Mutations in a minibinder against a DUF7710 domain-containing protein

The target is a DUF7710 domain-containing protein from Bacteroidota.

Target sequence: MTEVWVFHGAGGRFTSGVFSTQAQAEVFINRYRLTGILTKYPVDSSAYDWAIQEKLFTPTKPAHYEAGFIQRFTTASQEHYHYDPDDLG

Starting binder sequence: SFMVVTLEVTERKKNQFLVVGRDEKGYVVFEMDLRYKRSGVHLLVLVYAELSEEEILELIKEAIEKVRELSPEIPKNPKLFVPIEILDN

Computed backbone of the complex, before any changes:
């Protein structure tokens, strides 16, 4: 397994489900009509390291190597989908 | 003068878009996640370079116009939402 799908529900402080496939995650999301974000993550790689490897981010300043920056790092280029059962448009 | 940024738009799902802005060296400097909902246009903006407030606002305007080329039902001056989340840790 080289990737997982992580569902973070709206209003949740922590992730509420991890799935091997998008289809499996969608069974959960649709069954309970959930609102949130489903994001694909590589296994055993951080978002920071993955983004650098994929040439989506390049550290150019000392601040980019600091723990505070690395631990908060996110990118919208990770494949993700928003779910909202009350909005079909 | 403003930094030259090239914008590319990807539609992830109906009414869900990613705009990626790259500088002349190809480095990602700007990302905008856009969702078009009945309530209006919901944005998340990530900036990876030193851009002035004026440059960021201009990029947001340009990014929305790029999305409107793919999704013309989005009005010229949409109601914009930028959710603020306060984490109570």
């Amino acid at each position: 397994m080289t990737e997982v799908w992580v569902f973070h529900g709206a209003g949740g402080r922590f992730t509420s489900g991890v799935f091997s496939t998008q289809a499996q995650a969608e069974v959960f999301i649709n069954r309970y009509r959930l609102t949130g974000i489903l994001t694909k993550y590589p296994v055993d790689s951080s978002a920071y390291d993955w983004a650098i490897q994929e040439k989506l981010f390049t550290p150019t300043k000392p601040a980019h190597y600091e723990a505070g920056f690395i631990q908060r790092f996110t990118t919208a280029s990770q494949e993700h989908y928003h779910y909202d059962p009350d909005d079909l448009g | 003068s403003f930094m030259v940024v090239t914008l590319e738009v990807t539609e992830r799902k109906k009414n869900q878009f990613l705009v990626v802005g790259r500088d002349e060296k190809g480095y990602v400097v700007f990302e905008m996640d856009l969702r078009y909902k009945r309530s209006g246009v919901h944005l998340l903006v990530l900036v990876y370079a030193e851009l002035s407030e004026e440059e960021i606002l201009e990029l947001i305007k340009e990014a929305i116009e790029k999305v409107r080329e793919l999704s013309p039902e989005i009005p010229k001056n949409p109601k914009l939402f930028v959710p603020i989340e306060i984490l109570d840790n």

All structures and effects described here come from modelling, and none has been checked by experiment.

Round 1 makes the mutation E31D in the starting design, which serves as the template. Binder E31 sits on the third strand, hydrogen-bonding to target T75, S77 and the backbone of A76, and resting against A76. The variant is predicted to bind worse and is dropped. The model cannot place it reliably on the target. Aspartate keeps the charge but is one carbon shorter, so it may fail to reach these partners.

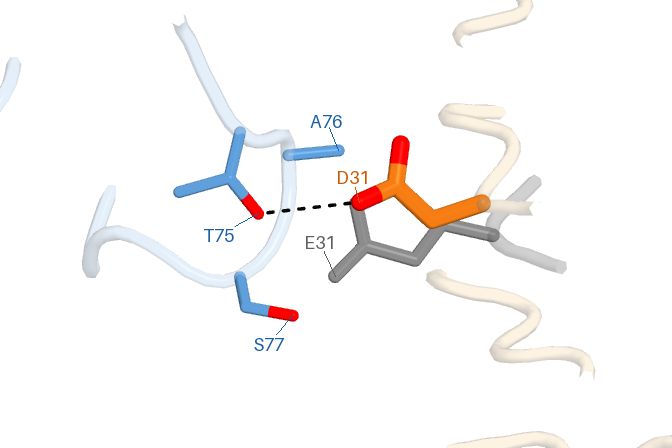
E31D beside target T75, A76 and S77, with the old side chain gray, the new one orange and target residues blue. Only one of the repeated predictions is pictured each time, with dashes for its possible hydrogen bonds; a bond that most other predictions lack is treated as absent in the text.

Round 2 tries Y48F in a binder loop, where the tyrosine lies against target F57 and F73 and hydrogen-bonds to the backbone of T74. The mutation is predicted to be advantageous and joins the template. F48 keeps the F57 contact, though not the other two. The contacts do not explain the gain, but this aromatic patch may favor a ring without a polar hydroxyl.

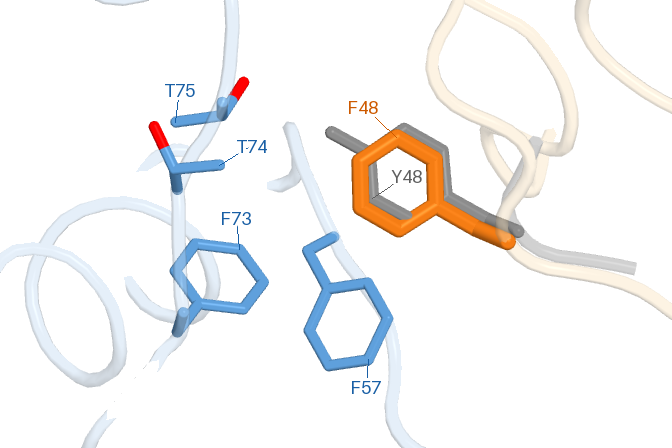
Y48F with target F57, F73, T74 and T75.

Round 3 combines L18F and R35Y on the binder's second and third strands. L18 touches target A76 and S77, and R35 touches target H82. The pair is predicted to be tolerated, with no gain, and is not kept. F18 retains the leucine's contacts, while Y35 adds target D84 and D87, hydrogen-bonding to the latter. Binder R12 loses its hydrogen bonds to the target, which may offset these additions.

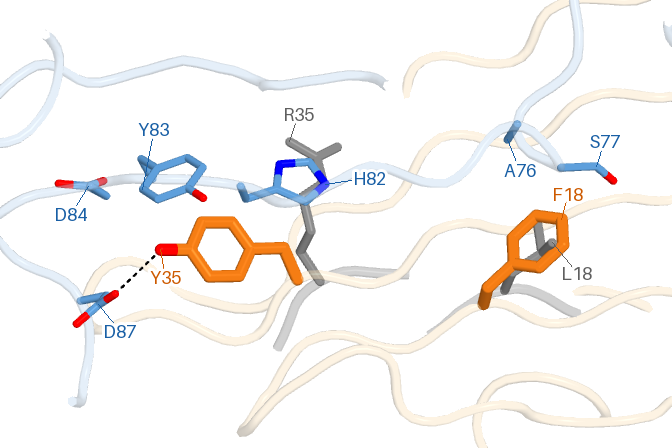
L18F and R35Y with target A76, S77, H82, Y83, D84 and D87.

Round 4 introduces L87F at a binder loop position with no persistent target contact. Predicted binding is about the same, and the template stands. The phenylalanine finds no steady partner either, so its larger surface seems to go unused.

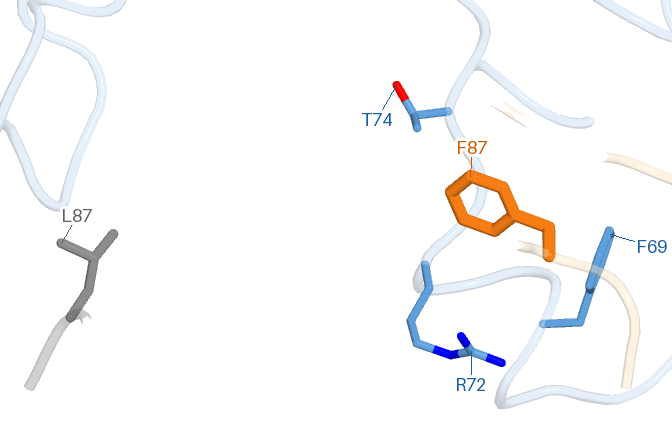
L87F near target F69, R72 and T74, with the old binder laid onto the new pose.

Round 5 tests E31Y, replacing the glutamate that bonds to target T75, A76 and S77. This is a far poorer predicted binder and is discarded. No dependable pose emerges, probably because a bulky, neutral ring cannot reproduce the carboxylate's hydrogen bonds.

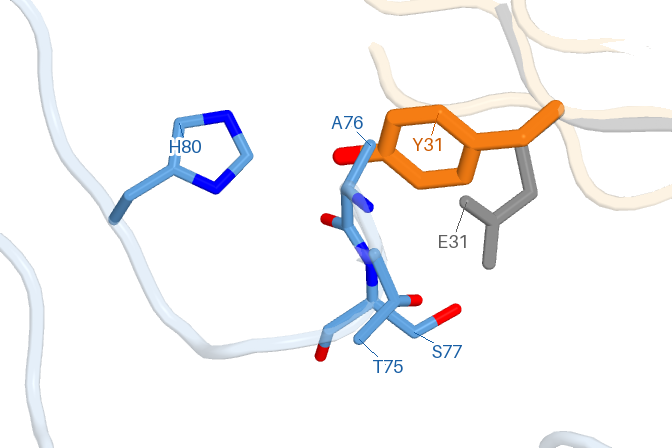
E31Y laid onto the earlier design's pose, with target T75, A76, S77 and H80.

Round 6 pairs E11Q on the binder's first strand with P83E on its fifth. Neither original residue steadily touches the target. The variant scores above the template and replaces it. The new side chains also stay out of contact, but binder D88 gains a salt bridge to target K61 and a hydrogen bond to H64, while binder R12 and L18 lose some contacts. Removing proline from a strand might reposition the binder's tail, although neither mutation can be credited alone.

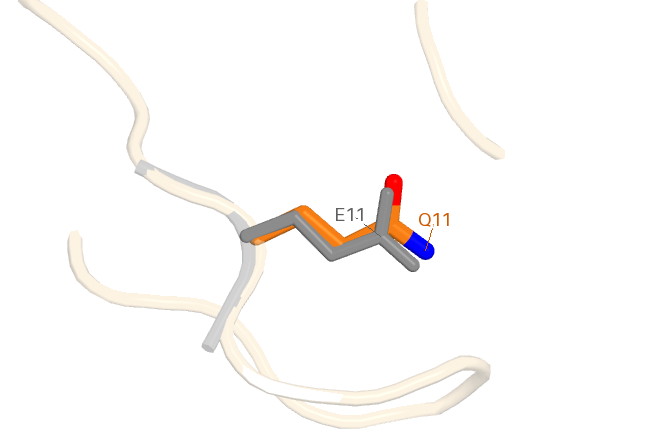
E11Q, with no target residue close enough to be drawn.

Round 7 brings together L43A, E50D and L87F. Binder L43, on the fourth strand, has no steady target contact; E50, in a loop, forms a salt bridge with target K61; and L87 now grazes target F69, R72 and T74. The combination is predicted to be damaging and is set aside. F87 settles against target F69, R72, F73 and T74, but D50 only brushes K61, and A43 remains out of contact. The lost salt bridge is a plausible cause, though shrinking L43 could also disturb the binder's fold.

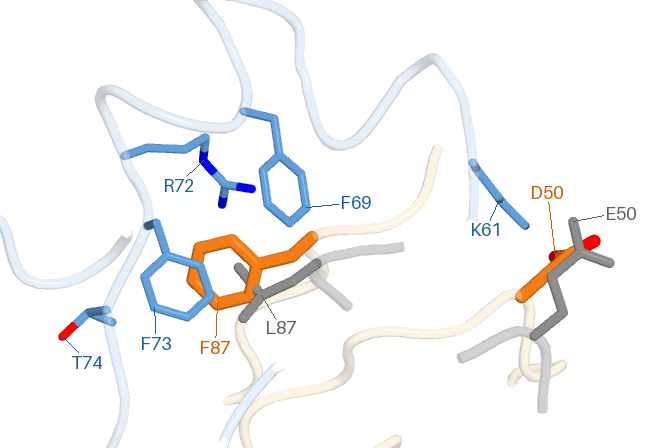
E50D and L87F with target K61, F69, R72, F73 and T74.

Round 8 couples Y27R with L87F. Binder Y27 rests on target T58 from a loop, and L87 lightly touches target F69, R72 and T74. The variant scores level with the template, which is retained. R27 only skims target T58 and T60, while F87 again covers F69, R72, F73 and T74. The two changes may cancel, or both may matter little.

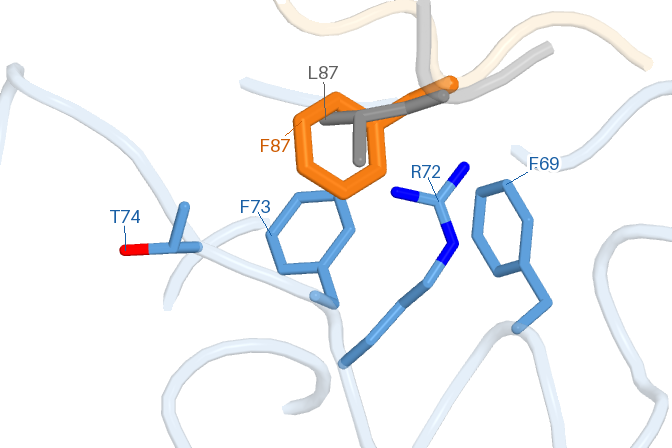
L87F with target F69, R72, F73 and T74.

Round 9 makes L18N and D88N. Binder L18 contacts target A76, and binder D88 bonds to target K61 and H64. Both together are predicted to be tolerated, without benefit, and neither is adopted. N18 still touches A76, but the uncharged N88 nearly loses both partners. This suggests that the bonds D88 acquired in round 6 contribute little.

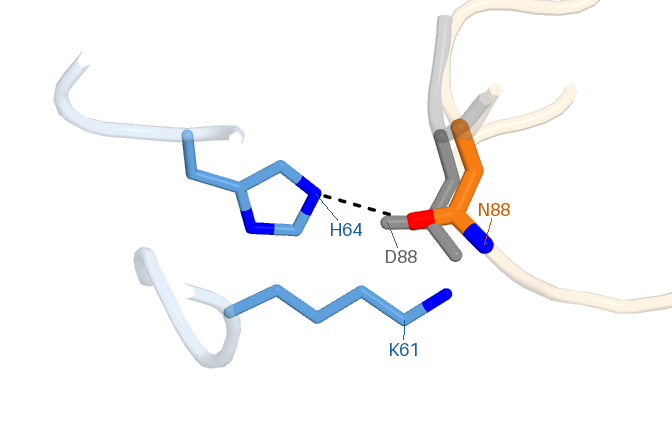
D88N with target K61 and H64.

Round 10 changes only binder D88, the partner of target K61 and H64, through D88Q. Predicted binding hardly moves, so the aspartate stays. Q88 hydrogen-bonds to K61 and gives up H64. A negative charge appears unnecessary at this position.

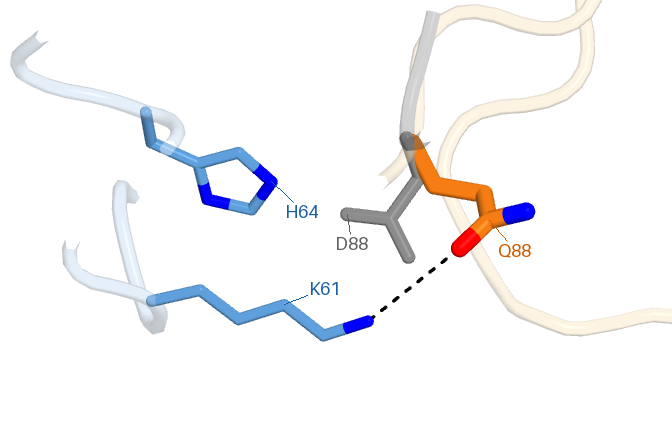
D88Q with target K61 and H64.

Round 11 combines E8K, Y27R and L87F. Binder E8, on the first strand, has no lasting target contact, Y27 lies on target T58, and L87 brushes target F69, R72 and T74. The result is neither a better nor a poorer predicted binder, and the template is unchanged. K8 stays clear of the target, R27 grazes T58, F87 covers the same patch as in round 8, and binder E85 gains a salt bridge to target R72. Extra contacts around the binder's tail again seem to bring little.

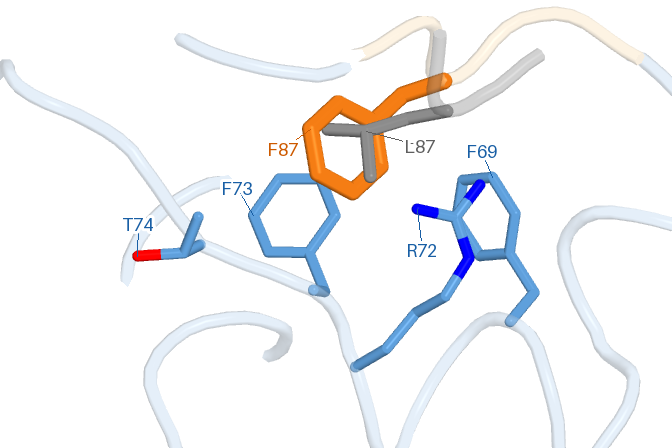
L87F with target F69, R72, F73 and T74.

Round 12 applies R12N, K37E and L46K, all on binder strands. R12 hydrogen-bonds to target H80 and lies against Y81, K37 forms a salt bridge with target D84 and touches D87, and L46 rests on target T74 and T75. The variant is predicted to bind much worse and is rejected. N12 keeps only Y81, K46 hydrogen-bonds to T74 but leaves T75, and E37 puts a negative charge beside target D84 and D87. Turning attraction into repulsion is a likely contributor, but the three effects cannot be separated.

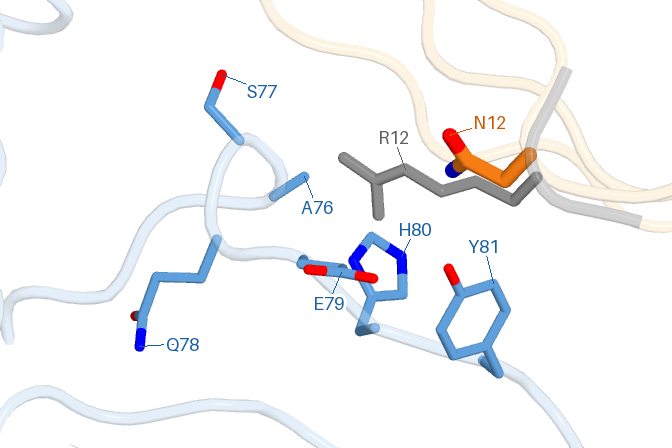
R12N with target A76, S77, Q78, E79, H80 and Y81.

Round 13 groups Y27R, M32G and A63G. Binder Y27 touches target T58, whereas M32, on the third strand, and A63, in the first helix, make no steady target contact. The set is predicted to be advantageous, and all three enter the template. R27 rests on T58 and neither glycine engages the target. Binder D33 gains contact with target H80, while binder K13 loses its hydrogen bond to the H82 backbone. These small shifts do not explain the improvement. Y27R brought no gain in earlier combinations, so the glycines may act indirectly, but this is not isolated.

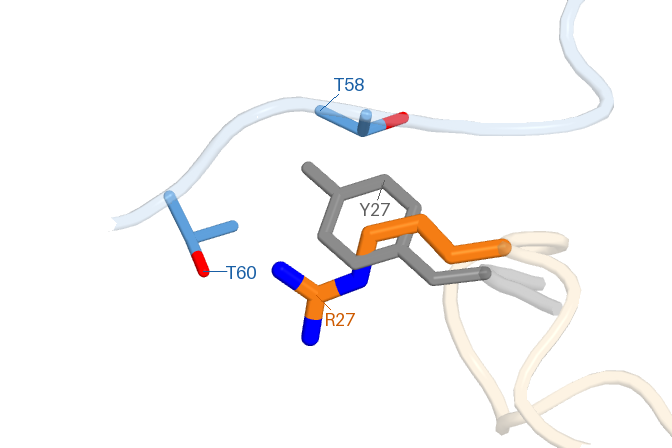
Y27R with target T58 and T60.

Round 14 tries V20A and E31L. Binder V20, on the second strand, just reaches target S77, and E31 bonds to target T75, A76 and S77. The variant scores far below the template and is not kept. Its placement on the target is uncertain. Leucine's side chain cannot form hydrogen bonds, which probably accounts for much of the loss, though V20A may contribute.

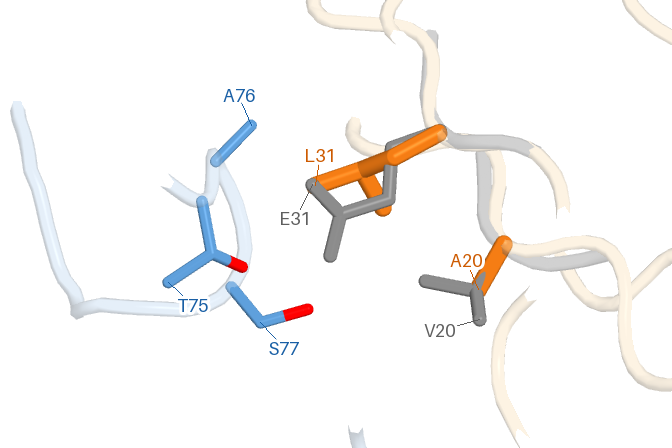
E31L and V20A laid onto the earlier design's pose, with target T75, A76 and S77.

Round 15 joins E31Y with E50W, replacing the binder glutamates that engage target T75 to S77 and target K61, respectively. The pair is predicted to be severely damaging, and the template stands. The model yields no trustworthy complex. E31Y did the same alone in round 5, so little can be inferred about the tryptophan.

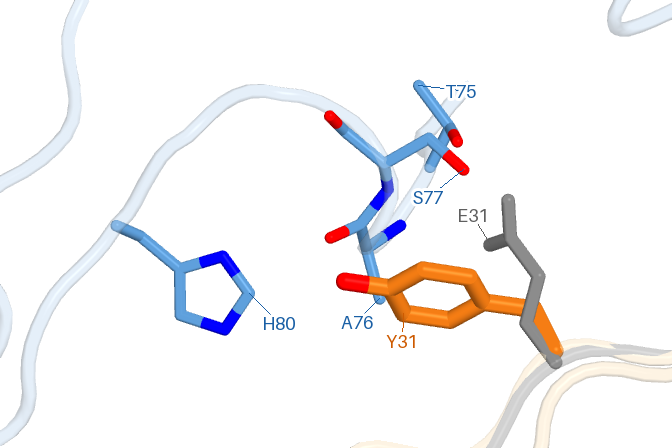
E31Y laid onto the earlier design's pose, with target T75, A76, S77 and H80.

Round 16 makes K13S, L18E and R27K. Binder K13, on the first strand, lies against target Y81, L18 against target A76 and S77, and R27 against target T58. This variant is a much poorer predicted binder and is dropped. S13 loses Y81 and K27 keeps T58. E18 switches to target H80 and hydrogen-bonds to it, while binder R12 loses its bond to that histidine. Since phenylalanine and asparagine at 18 appeared in tolerated variants, a charge near binder E31 and D33 may be the difficulty, as may the lost Y81 contact.

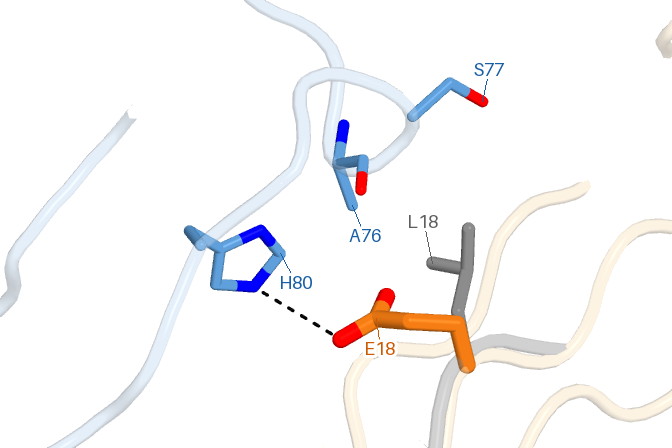
L18E with target A76, S77 and H80.

Round 17 substitutes E31P at the binder glutamate bonded to target T75, A76 and S77. It is predicted to bind far worse and is not adopted. No reliable pose is found. Like the other replacements, proline probably cannot supply the glutamate's bonds, and it may also distort the strand.

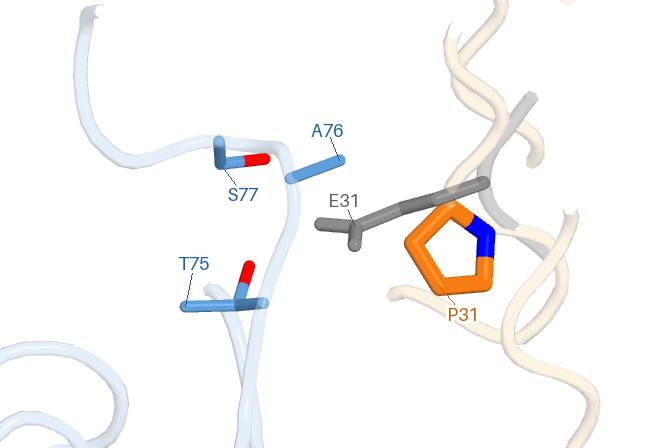
E31P laid onto the earlier design's pose, with target T75, A76 and S77.

The best design is the template from round 13, carrying E11Q, Y27R, M32G, Y48F, A63G and P83E. It is predicted to bind far better than the starting design, and its interface is modelled with confidence.

Final binder sequence: SFMVVTLEVTQRKKNQFLVVGRDEKGRVVFEGDLRYKRSGVHLLVLVFAELSEEEILELIKEGIEKVRELSPEIPKNPKLFVEIEILDN

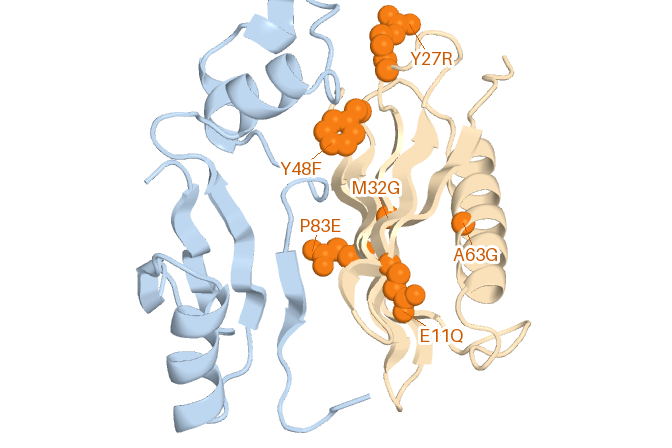
The whole final complex, with the target pale blue, the binder pale orange and side chains that differ from the start as orange spheres.

Above all, the predictions favor glutamate at binder position 31, with the length and carboxylate to hydrogen-bond to target T75, A76 and S77. Every replacement tried, whether shorter, aromatic, aliphatic or proline, loses the pose. They also favor phenylalanine over tyrosine at binder position 48, which in the final model lies against target F57, F73 and T75.

Evidence from combined mutations, which is less certain, supports long basic side chains at binder 12 and 13 against target H80 and Y81, a positive charge at binder 37 facing target D84 and D87, and glutamate at binder 50 reaching target K61. It also supports leucine at binder 46 on target T74 and T75, and an uncharged residue at binder 18 beside target A76. Binder Q16 and D33 hydrogen-bond to target H82, and D33 also to H80, but neither was varied.

The predictions argue against acidic residues at binder 18 or 37 and against shortening the side chains at 12, 13 or 50. Binder positions 87 and 88 appear permissive, and adding bulk at 87 brings no predicted gain. The mutations away from the interface at binder 11, 32, 63 and 83 are favored only as parts of the sets in which they arrived.